Side-chain swaps in a minibinder against a Planctomycetia plasmid stabilization system protein

A phenylalanine on a strand of the target stood out at this site, with binder side chains from a strand, a loop and a helix gathered around it. The target was a plasmid stabilization system protein from Planctomycetia, and the 94-residue minibinder paired its own first strand with that strand while laying its second helix against the target's helices.

Target sequence: MVVDDLKSATDYYDDISVDLGNRFRSAFRDRLRDLSQRPESFGCVYGIMRVATVHRFPYVLLFENRDEFVAILGVFHAASDQSGWFERSM

Starting binder: MSEKYKLVMKRFIEKMGGDPEKAKKKHLEVIAILYDLTPKQLKELEKVLDEAVEEVKGKPPLPATGGTILIVPKNPEEPPFFALEEDAELLANQ

This is the structural model for those sequences.
């Protein structure tokens, strides 16, 4: 579940330091803004699903681009097993 | 906030647990962590979630049927919100 993905990633960095947690949140928020404005700048990697990185952090956003919104389907650690990523929408 | 967004947020509250207040709290906590909400945006989000909680109060919880997704509206004045994966089609008006 995306809710749990986000909380887990945020908690991980907050446990290291508040500063690192803040930098993760800022990088994540910046990417959300990019997706809302220029979702097409990230190519499709599986069907209509696209992947965007979180700058300077080993996390990726799996998402779909729709007319009025972007749907984030998962937030994954870049080293995790990719075979599970695309099962979120399939 | 559009009526279809409100409907989807209500469905999230209905399906995310037996306790609608916990579902609301989790939604607000994660969004506040991940999005820099203005006070106005936070009040509007809380209002929509409070209305959803009232509508489902006293009803049996619905079974979970899928995962959750994060909806990021392309209008920068609208905050992101959580929805059920199955409701993406309702939001796309398909």
């Amino acid at each position: 579940m995306v809710v749990d993905d986000l909380k887990s990633a945020t908690d991980y960095y907050d446990d290291i330091s508040v500063d690192l947690g803040n930098r993760f949140r800022s990088a994540f928020r910046d990417r959300l803004r990019d997706l809302s404005q220029r979702p097409e700048s990230f190519g499709c990697v599986y069907g209509i699903m696209r992947v965007a990185t979180v700058h300077r952090f080993p996390y990726v956003l799996l998402f779909e681009n729709r007319d009025e919104f972007v749907a984030i389907l998962g937030v994954f650690h870049a080293a995790s097993d990719q075979s599970g990523w695309f099962e979120r929408s399939m | 906030m559009s009526e279809k967004y409100k409907l989807v947020m209500k469905r999230f509250i209905e399906k995310m647990g037996g306790d609608p207040e916990k579902a609301k709290k989790k939604h607000l906590e994660v969004i506040a962590i991940l999005y820099d909400l203005t006070p106005k945006q936070l009040k509007e989000l809380e209002k929509v979630l409070d209305e959803a909680v009232e509508e489902v109060k006293g009803k049996p919880p619905l079974p979970a049927t899928g995962g959750t997704i994060l909806i990021v509206p392309k209008n920068p004045e609208e905050p992101p919100f959580f929805a059920l994966e199955e409701d993406a089609e309702l939001l796309a008006n398909q």

Every structure and binding effect described here was computed, and however reasonable they may seem, none was measured. Each variant was built on the parent sequence, meaning the best design up to that point, and compared with it.

1. D36Y/E89Q left predicted binding about the same. In a binder loop, Tyr36 rested against target Arg29, which Asp36 had only grazed, while Gln89 in the fourth helix gave up the glutamate's faint contact with target Arg66. Binder Glu85 gained packing with target Ser89, and binder Ala32 lost its backbone hydrogen bond to Arg29. Gains and losses may have cancelled, and neither swap was kept.

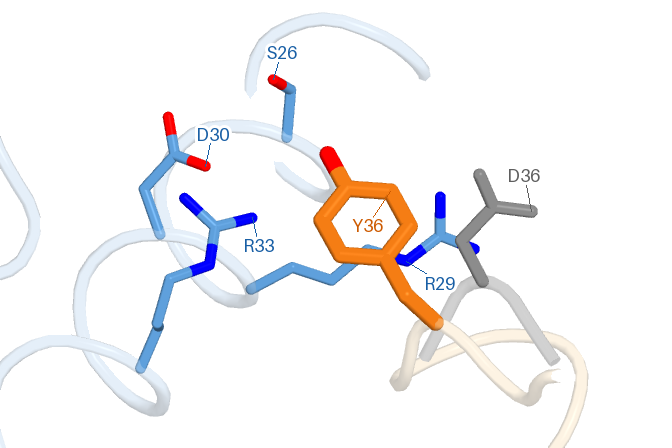
D36Y, with the old side chain in gray, the new one in orange, and target Ser26, Arg29, Asp30 and Arg33 in blue. Throughout, dashed lines are the polar contacts of just the one model drawn; the text goes by what most predictions agree on, which may be fewer bonds.

2. D36I also came out level in the prediction. Isoleucine packed against target Arg29, as tyrosine had, while the salt bridge from binder Lys26 to target Asp4 disappeared. Extra nonpolar contact at this loop position brought no net benefit, so the parent sequence stood.

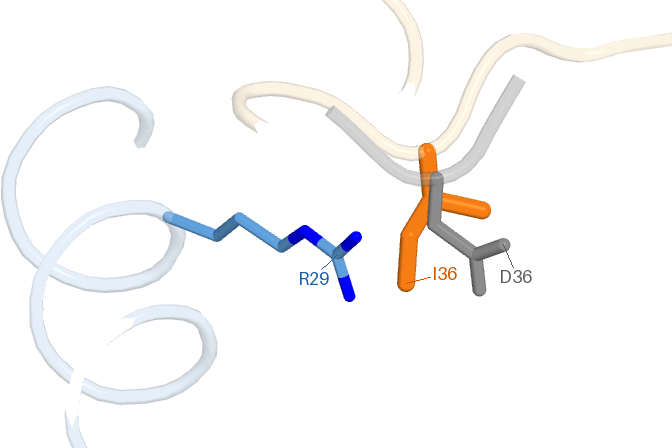
D36I beside target Arg29.

3. F82K was a poorer predicted binder and was dropped. Phe82, on the binder's second strand, had covered Val2, Val3 and Leu6 of the target's first helix. Lysine made no lasting contact, and the binder shifted, rearranging the contacts of its second helix. A charged side chain was probably ill suited to such a hydrophobic patch.

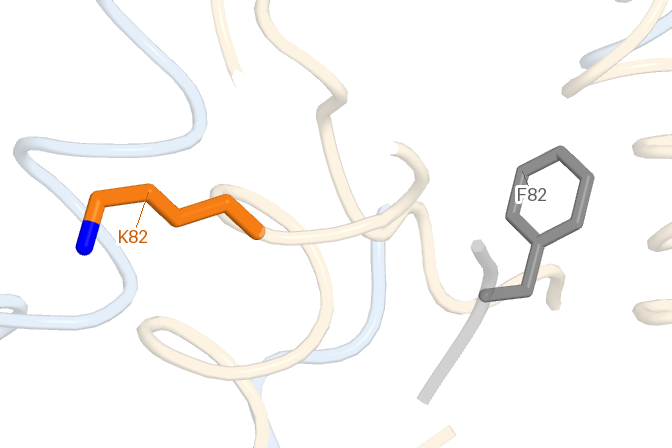
F82K, with the old binder laid onto the new pose and no target residue near enough to draw.

4. Q94E made no real difference to the calculation and was not retained. The binder's last residue did not engage the target as either glutamine or glutamate, so the added charge had no stable partner there.

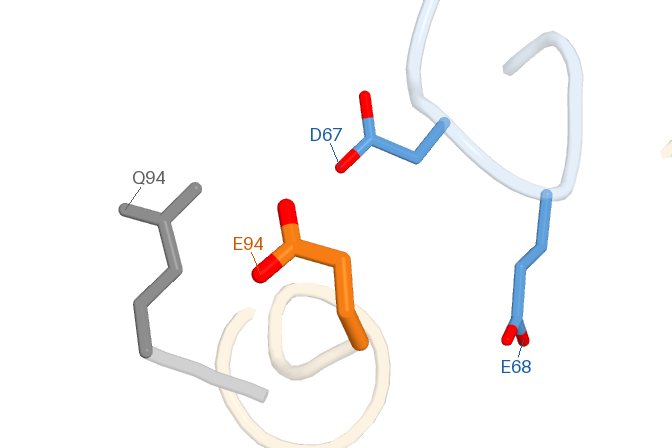
Q94E with target Asp67 and Glu68, the old binder laid onto the new pose.

5. With K26I, the modelled interface held steady. Lys26, in the binder's second helix, had lain against target Val3 and formed a salt bridge with target Asp4, whereas isoleucine merely brushed Val3. The backbone hydrogen bond from binder Ala32 to target Arg29 also went. The salt bridge thus seemed dispensable, although the parent sequence kept its lysine.

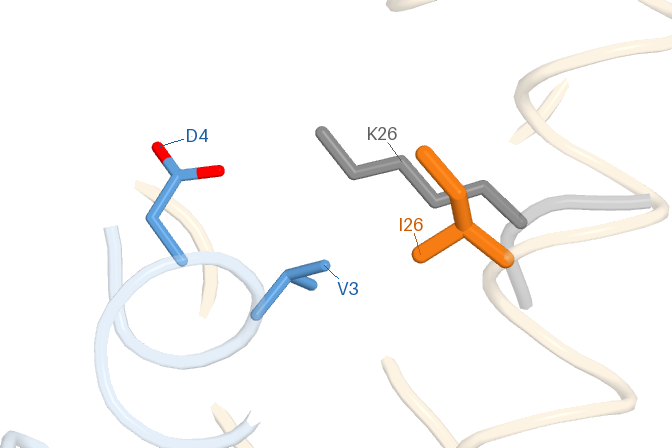
K26I near target Val3 and Asp4.

6. I33N/A88I was predicted to boost binding and became the parent sequence. In the binder's second helix, Ile33 had packed against target Arg25 and hydrogen-bonded through its backbone to target Arg29; Asn33 instead hydrogen-bonded to Arg25. In the fourth helix, Ala88 had scarcely reached target Phe69, whereas Ile88 lay against both Phe69 and Ala71. Binder Val30, Asp36 and Leu70 also gained packing with target Lys7, Arg29 and Phe28, respectively, though binder Ala32 lost its bond to Arg29. An amide suits an arginine neighbor and a larger aliphatic group suits a nonpolar strand face, but the swaps arrived together, so neither could be credited alone.

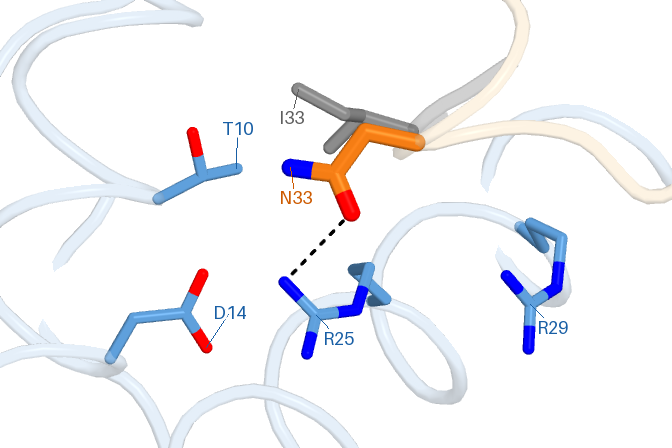
I33N among target Thr10, Asp14, Arg25 and Arg29.

7. M16R was neither favored nor disfavored by the calculation, and methionine stayed. Neither side chain at this position in the binder's first helix held on to the target. Some hydrogen bonds elsewhere lapsed, including that from binder Asn33 to target Arg25, which suggested that this bond was not essential by itself.

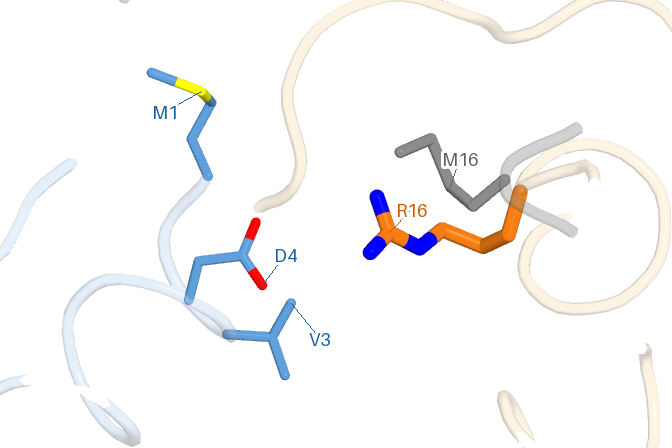
M16R with target Met1, Val3 and Asp4.

8. K26V/I71W came out behind in the prediction and was set aside. Binder Val26 lost the salt bridge to target Asp4. On the binder's first strand, Ile71 had spanned target Phe69 and Ala71, but tryptophan met only Phe69. Hydrogen bonds from binder Thr68 to the backbone of target Val2 and Val3 were lost too, as was binder Asn33's bond to target Arg25. Since K26I had been tolerated, the bulky indole disturbing the strand pairing was the likelier cause, though it was not tested alone.

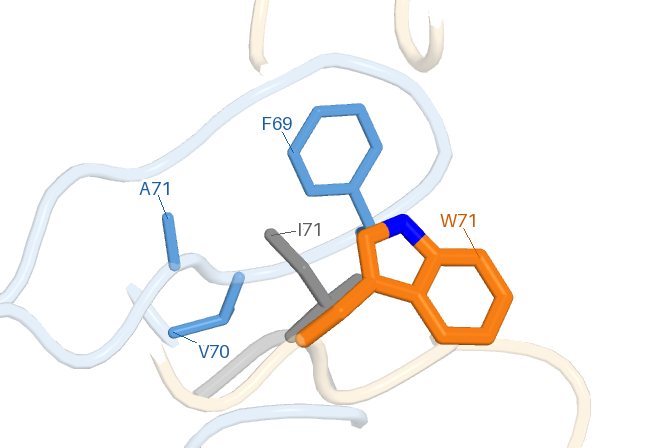
I71W beside target Phe69, Val70 and Ala71.

9. D36Q/K74H was about as good a predicted binder as the parent sequence, which remained in place. Binder Gln36 still leaned on target Arg29 but could not form the aspartate's salt bridge. In the loop after the binder's first strand, His74 preserved lysine's hydrogen bonds to target Asn65, Arg66 and Glu68 and added others to Ser36 and the Phe69 backbone, while packing less widely. Additional hydrogen bonds did not translate into an advantage.

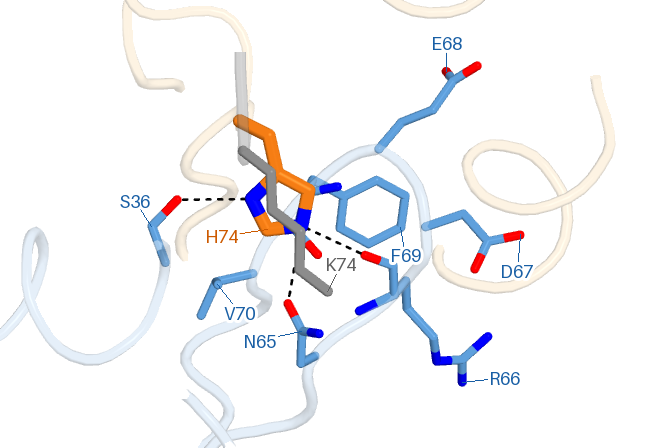
K74H with target Ser36 and the stretch from Asn65 to Val70.

10. Y35L had little effect on predicted binding and was not carried forward. Tyr35, in the loop after the binder's second helix, had only skimmed target Arg29, whereas leucine settled against Phe28 and Arg29. That gain was perhaps offset as binder Asn33 lost its bond to target Arg25 and binder Lys74 its contact with target Ser36.

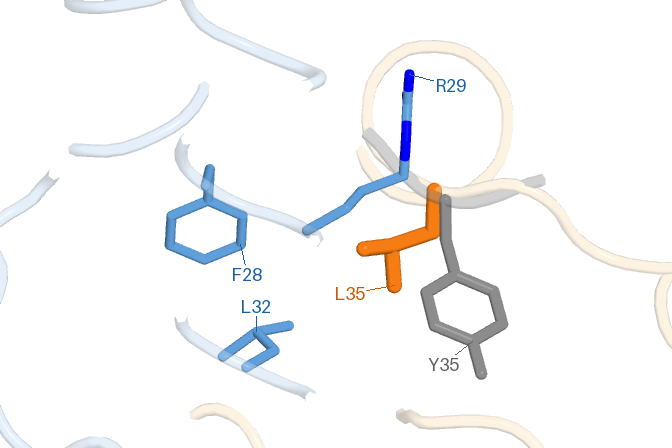
Y35L near target Phe28, Arg29 and Leu32.

11. The modelled interface improved with Y35F, which joined the parent sequence. Binder Phe35 packed against target Arg29 and Leu32, although binder Asp36 and Lys74 ceased to pack against target Arg29 and Ser36, respectively. Neither tyrosine nor leucine had engaged Leu32. Phenylalanine plausibly offered more reach than leucine without the cost of bringing tyrosine's hydroxyl into nonpolar surroundings.

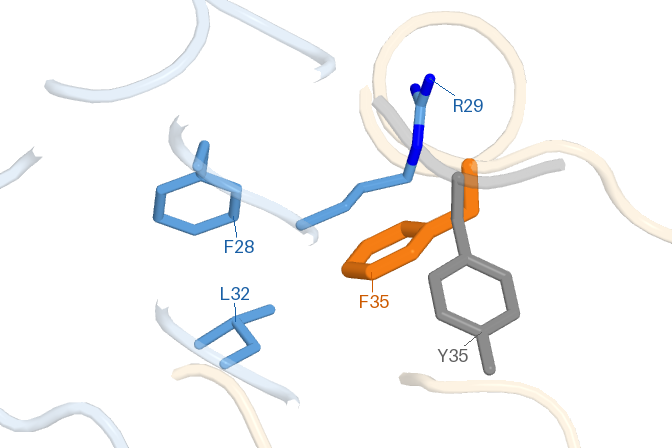
Y35F near target Phe28, Arg29 and Leu32.

12. T68I/A92K was predicted to diminish binding and was discarded. Thr68, on the binder's first strand, had hydrogen-bonded to the backbone of target Met1, Val2 and Val3; isoleucine, which has no hydroxyl, kept only the packing against Val3. In the fourth helix, Lys92 abandoned alanine's contact with target Phe69 for a glancing one with Arg66, and binder Ile88 lost touch with target Ala71. Either the missing hydrogen bonds or the loosened packing could have been responsible.

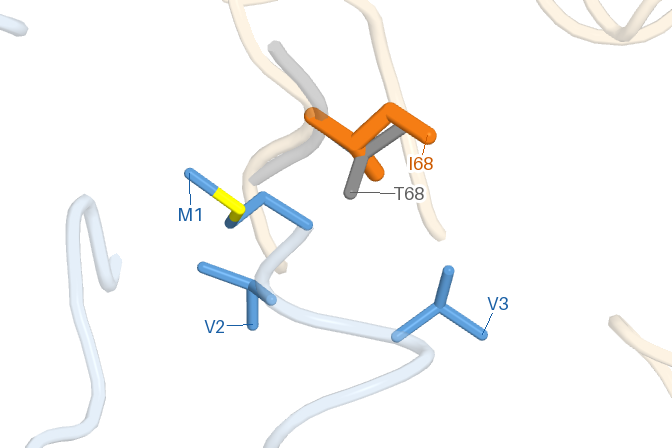
T68I beside target Met1, Val2 and Val3.

13. The calculation disfavored F82L, so phenylalanine stayed. Binder Leu82 retained target Val3 but let go of Val2 and Leu6. Binder Val30 also lost its packing against target Val3 and Lys7, and binder Asn33 its bond to target Arg25. Taken with F82K, this suggested that being hydrophobic was not enough here, and that the patch called for the breadth of the ring.

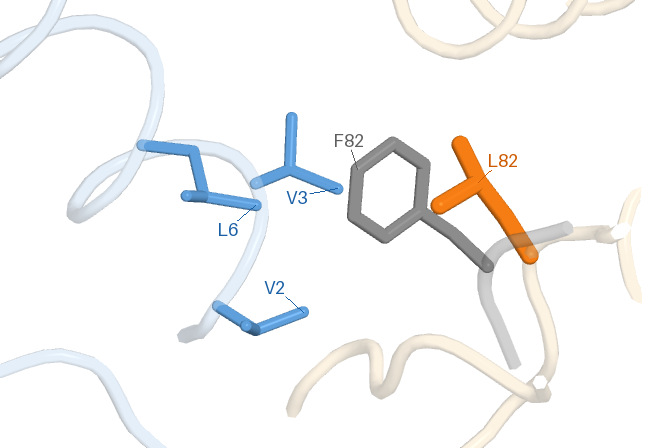
F82L with target Val2, Val3 and Leu6.

14. L91M ran even with the parent sequence in the prediction and was not adopted. From the binder's fourth helix, methionine lay against target Phe69 just as leucine had, one nonpolar side chain apparently standing in for another of similar size.

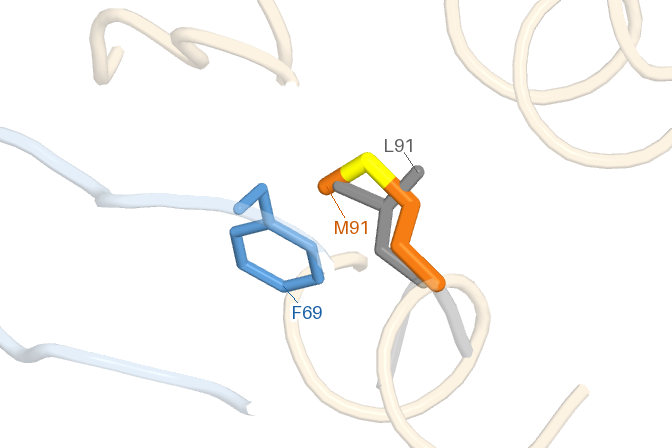
L91M beside target Phe69.

15. K74E left predicted binding essentially unchanged, and lysine was retained. Binder Glu74 lost the hydrogen bonds to target Asn65 and Arg66 and the packing against Asp67 and Phe69, but kept its contact and backbone pairing with target Glu68. Lysine, histidine and glutamate all shared that main-chain bond, which may explain why even a charge reversal was tolerated.

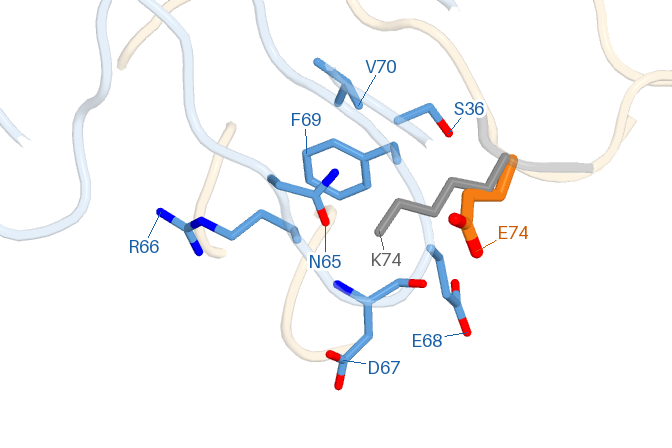
K74E with target Ser36 and the stretch from Asn65 to Val70.

16. The modelled interface deteriorated with K26A/T68I, and the pair was rejected. Binder Ala26 no longer reached target Val3 or Asp4, and binder Val30 also left Val3. Binder Ile68 touched target Met1 and kept the main-chain pairing with Val2, but lost threonine's side-chain hydrogen bonds. The tolerance of K26I and the setback with T68I/A92K pointed toward the missing hydroxyl, although T68I was never tried alone.

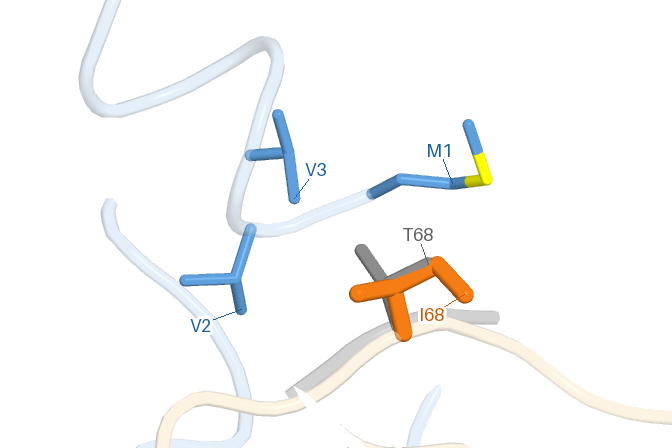
T68I with target Met1, Val2 and Val3.

The best design overall carried I33N/Y35F/A88I and was a far better predicted binder than the starting sequence.

Final binder: MSEKYKLVMKRFIEKMGGDPEKAKKKHLEVIANLFDLTPKQLKELEKVLDEAVEEVKGKPPLPATGGTILIVPKNPEEPPFFALEEDIELLANQ

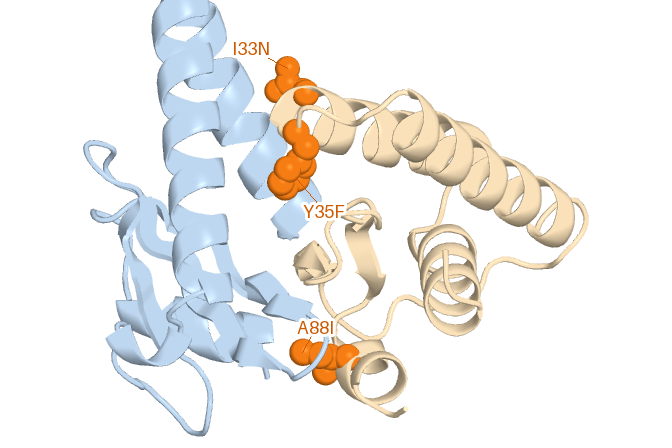
The whole final complex, with the target pale blue, the binder pale orange and the side chains changed by I33N/Y35F/A88I as orange spheres.

Against this target, the predictions favored a paired strand surrounded by well-fitted hydrophobic side chains. Binder Leu70 and Val72 bonded through their backbones to target Ile72 and Val70, while binder Ile71, Ile88, Leu91 and Ala92 gathered around target Phe69. Phenylalanine was preferred at binder position 82, over target Val2, Val3 and Leu6, and at position 35, against target Arg29 and Leu32. With less certainty, because the evidence came from paired swaps, the calculations favored a hydroxyl at binder position 68 for the target's N-terminal backbone, and asparagine at 33 together with isoleucine at 88.

Binder positions 16, 36, 74, 89, 91 and 94 tolerated the swaps tried, and the salt bridges from positions 26 and 36 appeared to add little. The clearest thing to avoid was a charged or smaller side chain at position 82. Tryptophan at 71, isoleucine at 68 and lysine at 92 also warranted caution, since each appeared only in poorer predicted binders.